# Tuning an antibody Fv against a DUF4160 protein

The target is a small bacterial protein containing a DUF4160 domain, and the sequence used here may be just one domain of it.

Target sequence: MPPILREGPYRFYFVSADRDEPPHVHVRRDEGFAKFWLSPEVVLQTSGNFGRAEVRRIQAIVESNQALFLRRWDVYFNR

The site is mostly helical. It mixes the hydrophobic side chains of target A67, L68 and V75 with polar Q66, acidic E63 and basic R71 and R72, while a loop adds E41.

Starting antibody Fv: VH: DVQLQESGPSLVKPSQTLSLTCSVTGDSISDGFWSWIRKFPGNRLEYMGYVKNDRLTYYNPSLKSRISITRDTSKNQYYLDLNSVTTEDTATYYCANFGLDYWGQGTLVTVSA VL: DIVLTQSPATLSVTPGNSVSLSCRASQSILRSLHWYQQKSHESPRLLIKYASQSVSGIPSRFSGSGSGTDFTLSINSVETEDFGMYFCQQDLQLPLTFGGGTKLEIK

Structure prediction before any mutation:
């Protein structure tokens, strides 16, 4: 699955199986992963193999792209 | 229907701050991302940035630290402040939603001594 | 920034003929490309969204195609009301960027 954004070492993407969930984005770097809700605000749902400081940096990236990610979610799921 | 309308001065002197207001009707600004765009003489369009709330804004790096976009949800308005203007900031300024499918009519701002 | 290059800069056409306007992106923008018309003293009007999707209220003679880096706006049987400026715009990434425009004028 091609990512919707590559930012430094991070890949951001959607998963087609998640169609019926609230808007969110997945993040991956090597073995590290995270999931953030996008609406109404960016909120961490889960993460693994990232330190707490790294998660905060990733959340800042997600927040900076919230508007674009929300538009891309609607496109990805044909909404 | 969502409608946007720019207001503010049409003439600003160099080195001053350009300040514009966008009034939004037909929807609440508290739930969206609200943009400023400008069109220079010669038909070049530039995306300036957006505001969502006090802690979440985006500003085009081309404007560096000269730009500030803020909002007042009680008035359903959002604002553009562009500091230290020069004649190169002469343009028609538009407010719009983030999707750029609703635009204001535009307001020409001339920067001249 | 993603640069959008439109060609030609000016396109002269006799009403009734068909034309195609080109927009090329400096990197792949998938299908995150939108087309606008702007007539003198008016704000931009969205014609085509996401490369090829129709917009309510826009005449069917306007259509779009392409993905990746190469995009085309087609106008079948140009009418006199179609003359003006046409811009492409991308929203794959910030800042949102616009092409330099194509002026469509009467031949």
């Amino acid at each position: 699955m091609p990512p919707i954004l590559r930012e430094g070492p991070y890949r951001f993407y959607f998963v087609s199986a998640d169609r019926d969930e609230p808007p969110h984005v997945h993040v991956r770097r090597d073995e590290g992963f995270a999931k953030f809700w996008l609406s109404p605000e960016v909120v961490l749902q889960t993460s693994g193999n990232f330190g707490r400081a790294e998660v905060r940096r990733i959340q800042a990236i997600v927040e900076s792209n919230q508007a674009l990610f929300l538009r891309r979610w609607d496109v990805y799921f044909n909404r | 229907d969502v409608q946007l309308q720019e207001s503010g001065p049409s003439l600003v002197k160099p080195s001053q701050t350009l300040s514009l207001t966008c009034s939004v009707t037909g929807d609440s600004i508290s739930d969206g991302f609200w943009s400023w765009i400008r069109k220079f003489p010669g038909n070049r369009l530039e995306y300036m940035g957006y505001v969502k709330n006090d802690r979440l804004t985006y500003y085009n790096p081309s404007l560096k630290s000269r730009i500030s976009i803020t909002r007042d949800t009680s008035k359903n308005q959002y604002y553009l402040d562009l500091n230290s203007v020069t004649t190169e900031d002469t343009a028609t300024y538009y407010c719009a939603n983030f999707g750029l499918d609703y635009w204001g009519q535009g307001t020409l701002v001339t920067v001249s001594a | 920034d993603i640069v959008l290059t439109q060609s030609p800069a000016t396109l002269s056409v006799t009403p009734g003929n068909s034309v195609s306007l080109s927009c090329r992106a400096s990197q792949s923008i998938l299908r995150s490309l939108h087309w606008y018309q702007q007539k003198s003293h008016e704000s931009p009007r969205l014609l085509i969204k996401y490369a090829s999707q129709s917009v309510s209220g826009i005449p069917s003679r306007f259509s779009g195609s392409g993905s990746g880096t190469d995009f085309t706006l087609s106008i079948n049987s140009v009418e006199t009301e179609d003359f003006g400026m046409y811009f492409c715009q991308q929203d794959l990434q910030l800042p949102l960027t616009f092409g330099g425009g194509t002026k469509l004028e009467i031949k």

Numbering is sequential along each chain, and antibody residues are labelled heavy or light. Every structure and binding effect described here is computed, and none has been measured.

## Candidate 1: heavy F98I and light Y50V

Heavy F98, in CDR-H3, rests against target A67, L68 and R71. Light Y50, in CDR-L2, hydrogen-bonds to target R71 and lies against V75. With both swapped, predicted binding is much weaker than for the starting design, and no reliable pose emerges. The smaller, branched side chains may fit poorly, and valine offers R71 no polar partner, but the two effects cannot be separated.

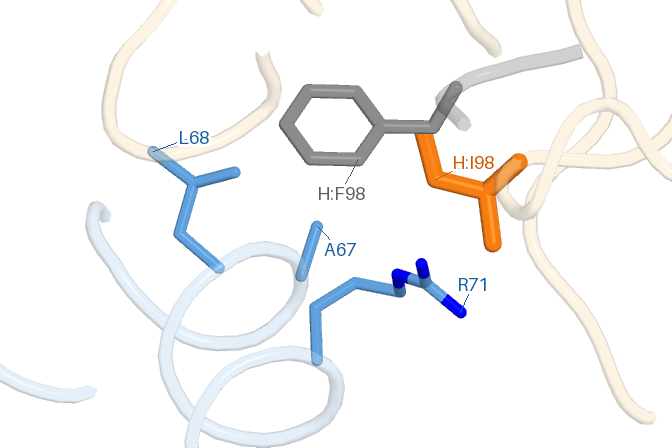
Heavy F98I beside target A67, L68 and R71, with the old side chain gray, the new one orange and the target's residues blue. These views use one predicted model apiece and draw its polar contacts as dashes; the discussion ignores those that don't recur across predictions.

## Candidate 2: heavy F98G and light D91T

Glycine replaces the heavy F98 ring at target A67, L68 and R71, and threonine replaces light D91, a CDR-L3 residue salt-bridged to R71. The candidate comes out far behind in the prediction. Its placement is uncertain, though losing a packing surface, a charge pair or both could explain the drop.

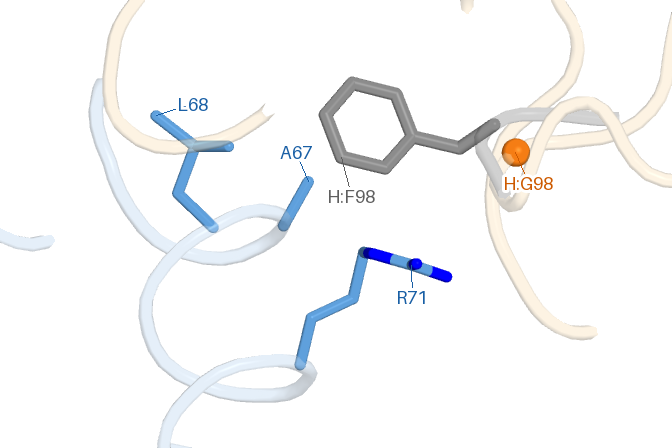
Heavy F98G overlaid on the earlier pose, with target A67, L68 and R71.

## Candidate 3: light S32R and light D91G

Light S32, in CDR-L1, only grazes target R72, while light D91 pairs with target R71. Predicted binding is far weaker after the swaps, with no trustworthy pose. Removing an acid and adding a base plausibly clashes with this arginine-rich patch, although neither swap is tested alone.

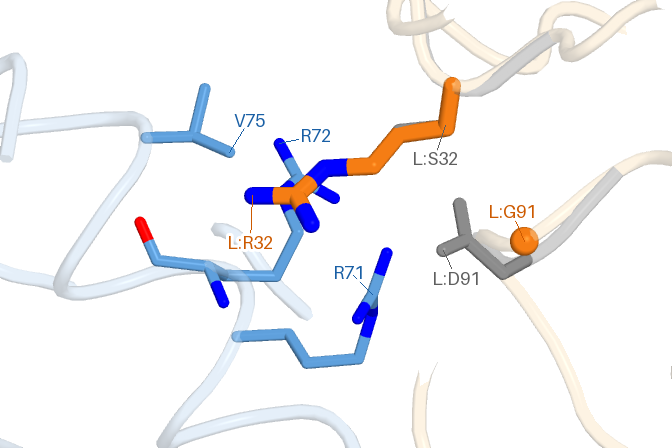
Light S32R and D91G overlaid on the earlier pose, with target R71, R72 and V75.

## Candidate 4: heavy F33S and heavy L56N

Heavy F33, in CDR-H1, covers target Q66 and A67, and heavy L56, in CDR-H2, leans on target E63. In the prediction, this pair of swaps falls well behind. The new contacts cannot be read with confidence, but smaller, polar side chains probably bury less of the helix.

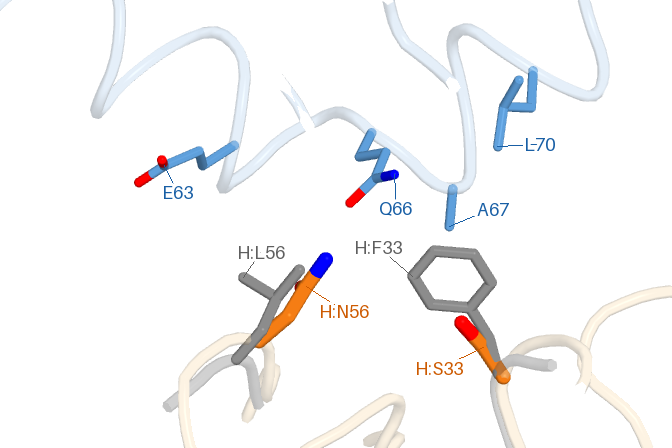
Heavy F33S and L56N overlaid on the earlier pose, with target E63, Q66, A67 and L70.

## Candidate 5: heavy K52T and heavy G99R

Heavy K52, in CDR-H2, forms a salt bridge with target E41 and lies along Q66. Heavy G99, in CDR-H3, just brushes target R71. The swaps leave predicted binding much weaker and the pose unresolved. Threonine cannot keep the salt bridge, and the new arginine may crowd or repel R71, so either could be responsible.

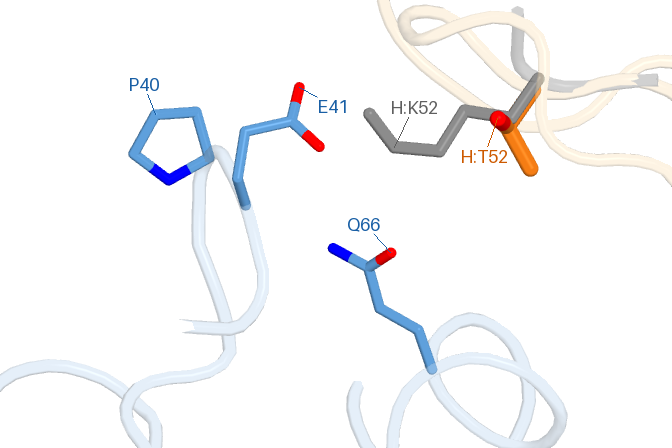
Heavy K52T overlaid on the earlier pose, with target P40, E41 and Q66.

## Candidate 6: heavy F33Y and heavy L56R

Heavy F33, against target Q66 and A67, gains a hydroxyl, and heavy L56, against target E63, becomes basic. This candidate ends up far behind in the prediction. Arginine could in principle pair with E63, but no dependable pose shows it doing so. Either swap may disturb the existing packing.

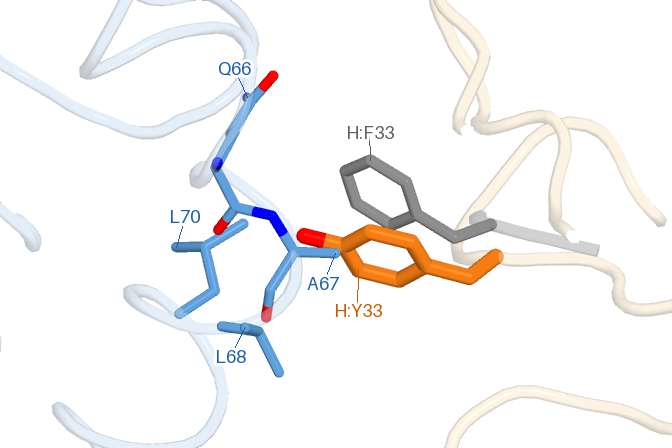
Heavy F33Y overlaid on the earlier pose, with target Q66, A67, L68 and L70.

## Candidate 7: light R31N

Light R31, in CDR-L1, makes only glancing contact with target V75 and N78. With asparagine there, predicted binding is much weaker and the antibody has no convincing placement. Such faint contacts do not explain so large a loss, though arginine's reach may matter. The starting design remains the best design so far.

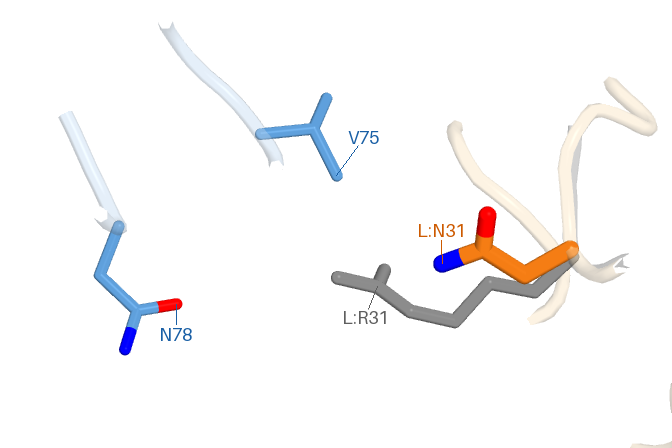
Light R31N beside target V75 and N78.

## Candidate 8: light S32Q and light L92I

Both positions face target R72: light S32 hardly reaches it, and light L92, in CDR-L3, sits against it. The candidate comes out far ahead in the prediction and becomes the best design so far, so both swaps carry forward.

Light Q32 now lies against target R72 and V75, and light I92 keeps the contact with R72. Elsewhere, light Y50 picks up packing with target D74, while heavy Y50 loses its hydrogen bond to the backbone of target S64. Glutamine may fill space that serine leaves open without adding positive charge, and isoleucine may fit R72 more closely. The gain can only be credited to the pair.

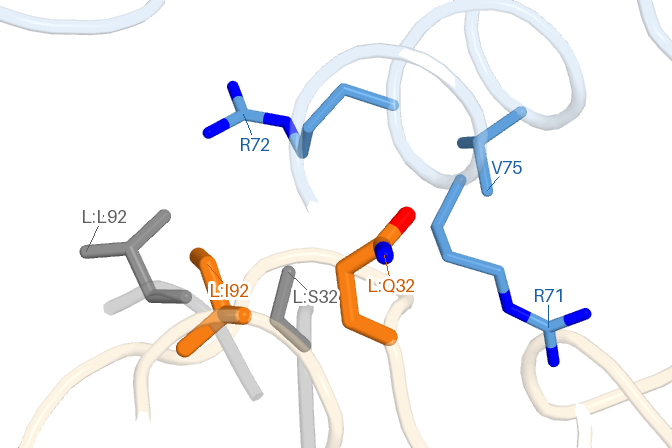
Light S32Q and L92I beside target R71, R72 and V75.

## Candidate 9: heavy F33Y

Tyrosine now replaces heavy F33, at target Q66 and A67, without a second swap. Against the new best design so far, predicted binding is far weaker, and the pose is unreliable. The hydroxyl alone is therefore costly here, perhaps because it lacks room or a hydrogen-bond partner. Along with candidate 4, this suggests a close-fitting, nonpolar spot.

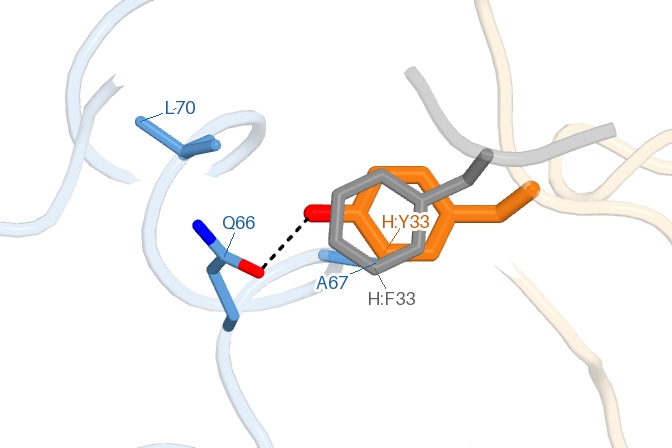
Heavy F33Y beside target Q66, A67 and L70.

## Candidate 10: heavy F98M

Methionine takes the place of heavy F98, which contacts target A67, L68 and R71. The prediction puts this candidate far behind and settles on no clear pose. Hydrophobicity alone seems insufficient, as a flexible chain may not reproduce the shape of a flat, rigid ring.

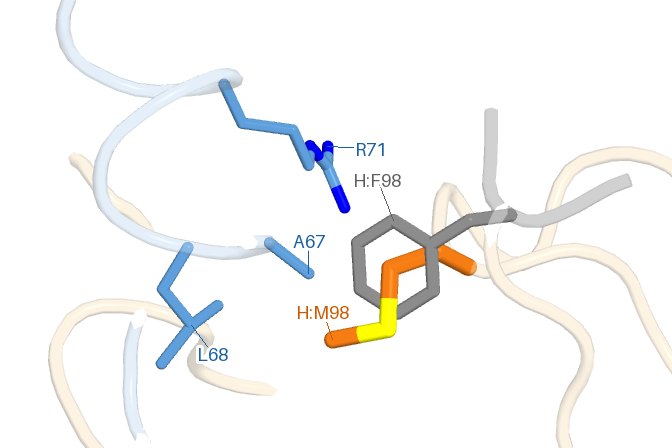
Heavy F98M beside target A67, L68 and R71.

## Candidate 11: heavy L56K

Heavy L56, resting on target E63, becomes lysine. Predicted binding turns out much weaker, with no credible pose to show a new salt bridge. Leucine's nonpolar contact may be worth more than an exposed charge pair, which would also fit the asparagine and arginine results in candidates 4 and 6.

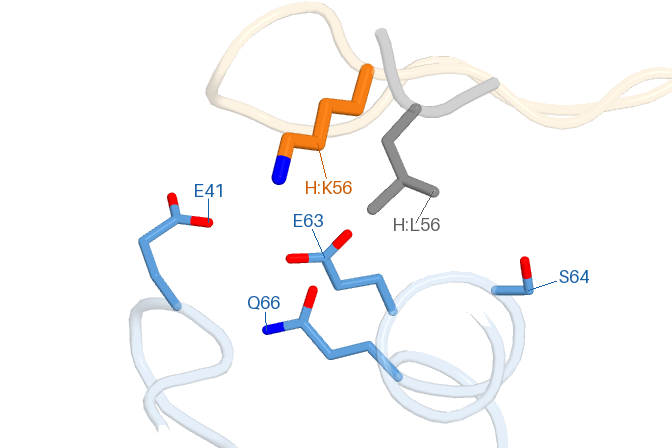
Heavy L56K beside target E41, E63, S64 and Q66.

## Candidate 12: heavy F98G

This swap removes the heavy F98 side chain from target A67, L68 and R71 while leaving light D91 in place. It lands far behind in the prediction, without a well-defined pose. Glycine probably leaves a gap and may loosen CDR-H3. Since it is so costly alone, candidate 2 says little about light D91T.

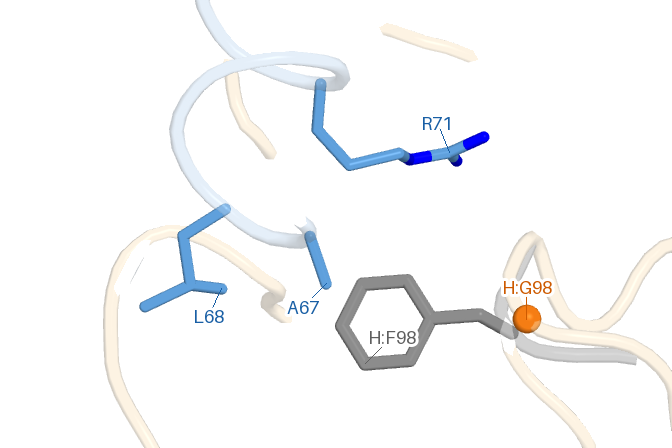
Heavy F98G overlaid on the earlier pose, with target A67, L68 and R71.

## Candidate 13: light L94W

Light L94, in CDR-L3, makes a leucine-to-leucine contact with target L68. Tryptophan here makes predicted binding far weaker and leaves the placement in doubt. Its large ring may be too bulky for the space. The best design so far is still candidate 8.

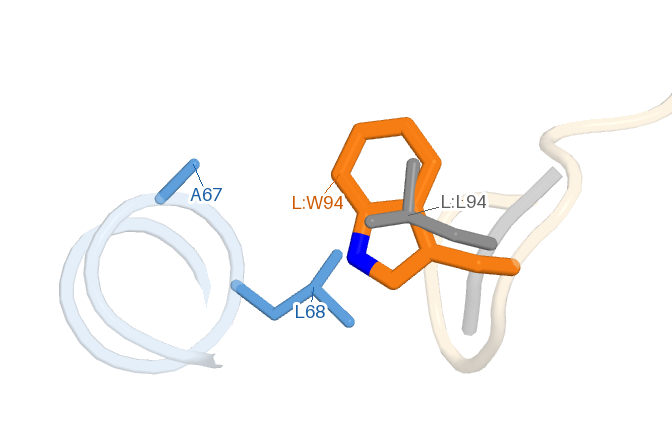
Light L94W overlaid on the earlier pose, with target A67 and L68.

## Candidate 14: light Y50D

In the best design so far, light Y50 hydrogen-bonds to the side chain and backbone of target R71 and lies against D74 and V75. With aspartate, predicted binding is stronger, and the swap is kept alongside light S32Q and L92I.

Light D50 gives up the ring's packing and forms a salt bridge with target R71. There are apparent costs: light K49, in the framework, now sits near the like-charged R71, heavy F98 loses its packing with target L68 and R71, and light Q32 loses its packing with target R72. The new charge pair likely outweighs these. What seems to matter at light 50 is a polar partner for R71, which the valine of candidate 1 cannot supply.

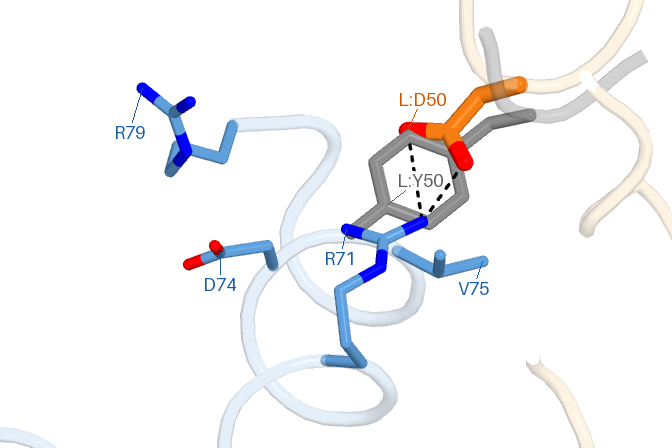
Light Y50D beside target R71, D74, V75 and R79.

## Candidate 15: heavy F98D and light D91E

Heavy F98 now rests only on target A67, and light D91 both lies against target R71 and forms a salt bridge with it. The double swap comes out far behind candidate 14 in the prediction, with no reliable pose, and is dropped. Aspartate would put a charge against nonpolar A67, and the longer glutamate may misalign the salt bridge. Given the other results at heavy 98, losing the ring could be enough.

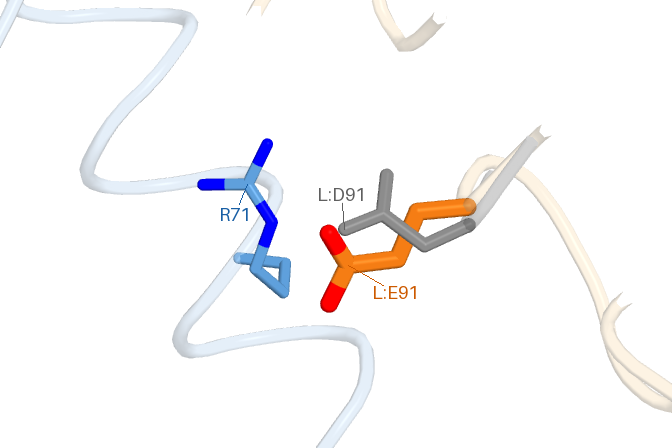
Light D91E overlaid on the earlier pose, with target R71.

## The final design

Candidate 14 is the best overall, carrying light S32Q, Y50D and L92I with an unchanged heavy chain. Its predicted binding is much stronger than that of the starting design, although the modelled interface is only moderately confident.

Final sequences: VH: DVQLQESGPSLVKPSQTLSLTCSVTGDSISDGFWSWIRKFPGNRLEYMGYVKNDRLTYYNPSLKSRISITRDTSKNQYYLDLNSVTTEDTATYYCANFGLDYWGQGTLVTVSA VL: DIVLTQSPATLSVTPGNSVSLSCRASQSILRQLHWYQQKSHESPRLLIKDASQSVSGIPSRFSGSGSGTDFTLSINSVETEDFGMYFCQQDIQLPLTFGGGTKLEIK

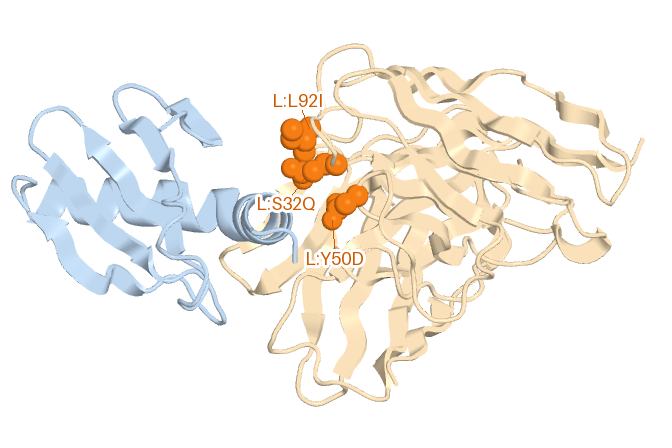
The whole final complex, with the target pale blue, the antibody pale orange and the side chains that differ from the start as orange spheres.

## What this target wants from a binder

At the basic end of the site, the predictions favor short acidic side chains, with light D50 and D91 both pairing with target R71. Only D50 is supported by a single swap, since D91 is never changed alone. Next to them, the favored pair is light Q32, which hydrogen-bonds to target R72 and contacts V75, and light I92, which rests on R72. Light R31 is worth keeping, and in the final model it hydrogen-bonds to target N78 and the backbone of V75.

Along the rest of the helix, the predictions favor nonpolar side chains of a particular shape: phenylalanine at heavy 33 and 98 over target A67, leucine at light 94 against target L68, and leucine at heavy 56 against target E63. Heavy Y50 adds packing on A67 but is untested. Heavy K52 supplies a positive charge for target E41 and a hydrogen bond to the backbone of P40, though its value is not isolated.

The predictions argue against replacing the heavy F98 ring, adding a hydroxyl to heavy F33, enlarging light L94 to tryptophan, shortening light R31 to asparagine, or making heavy 56 basic just because a glutamate is nearby. On weaker evidence from paired swaps, they also disfavor new arginines at light 32 or heavy 99, close to target R72 and R71.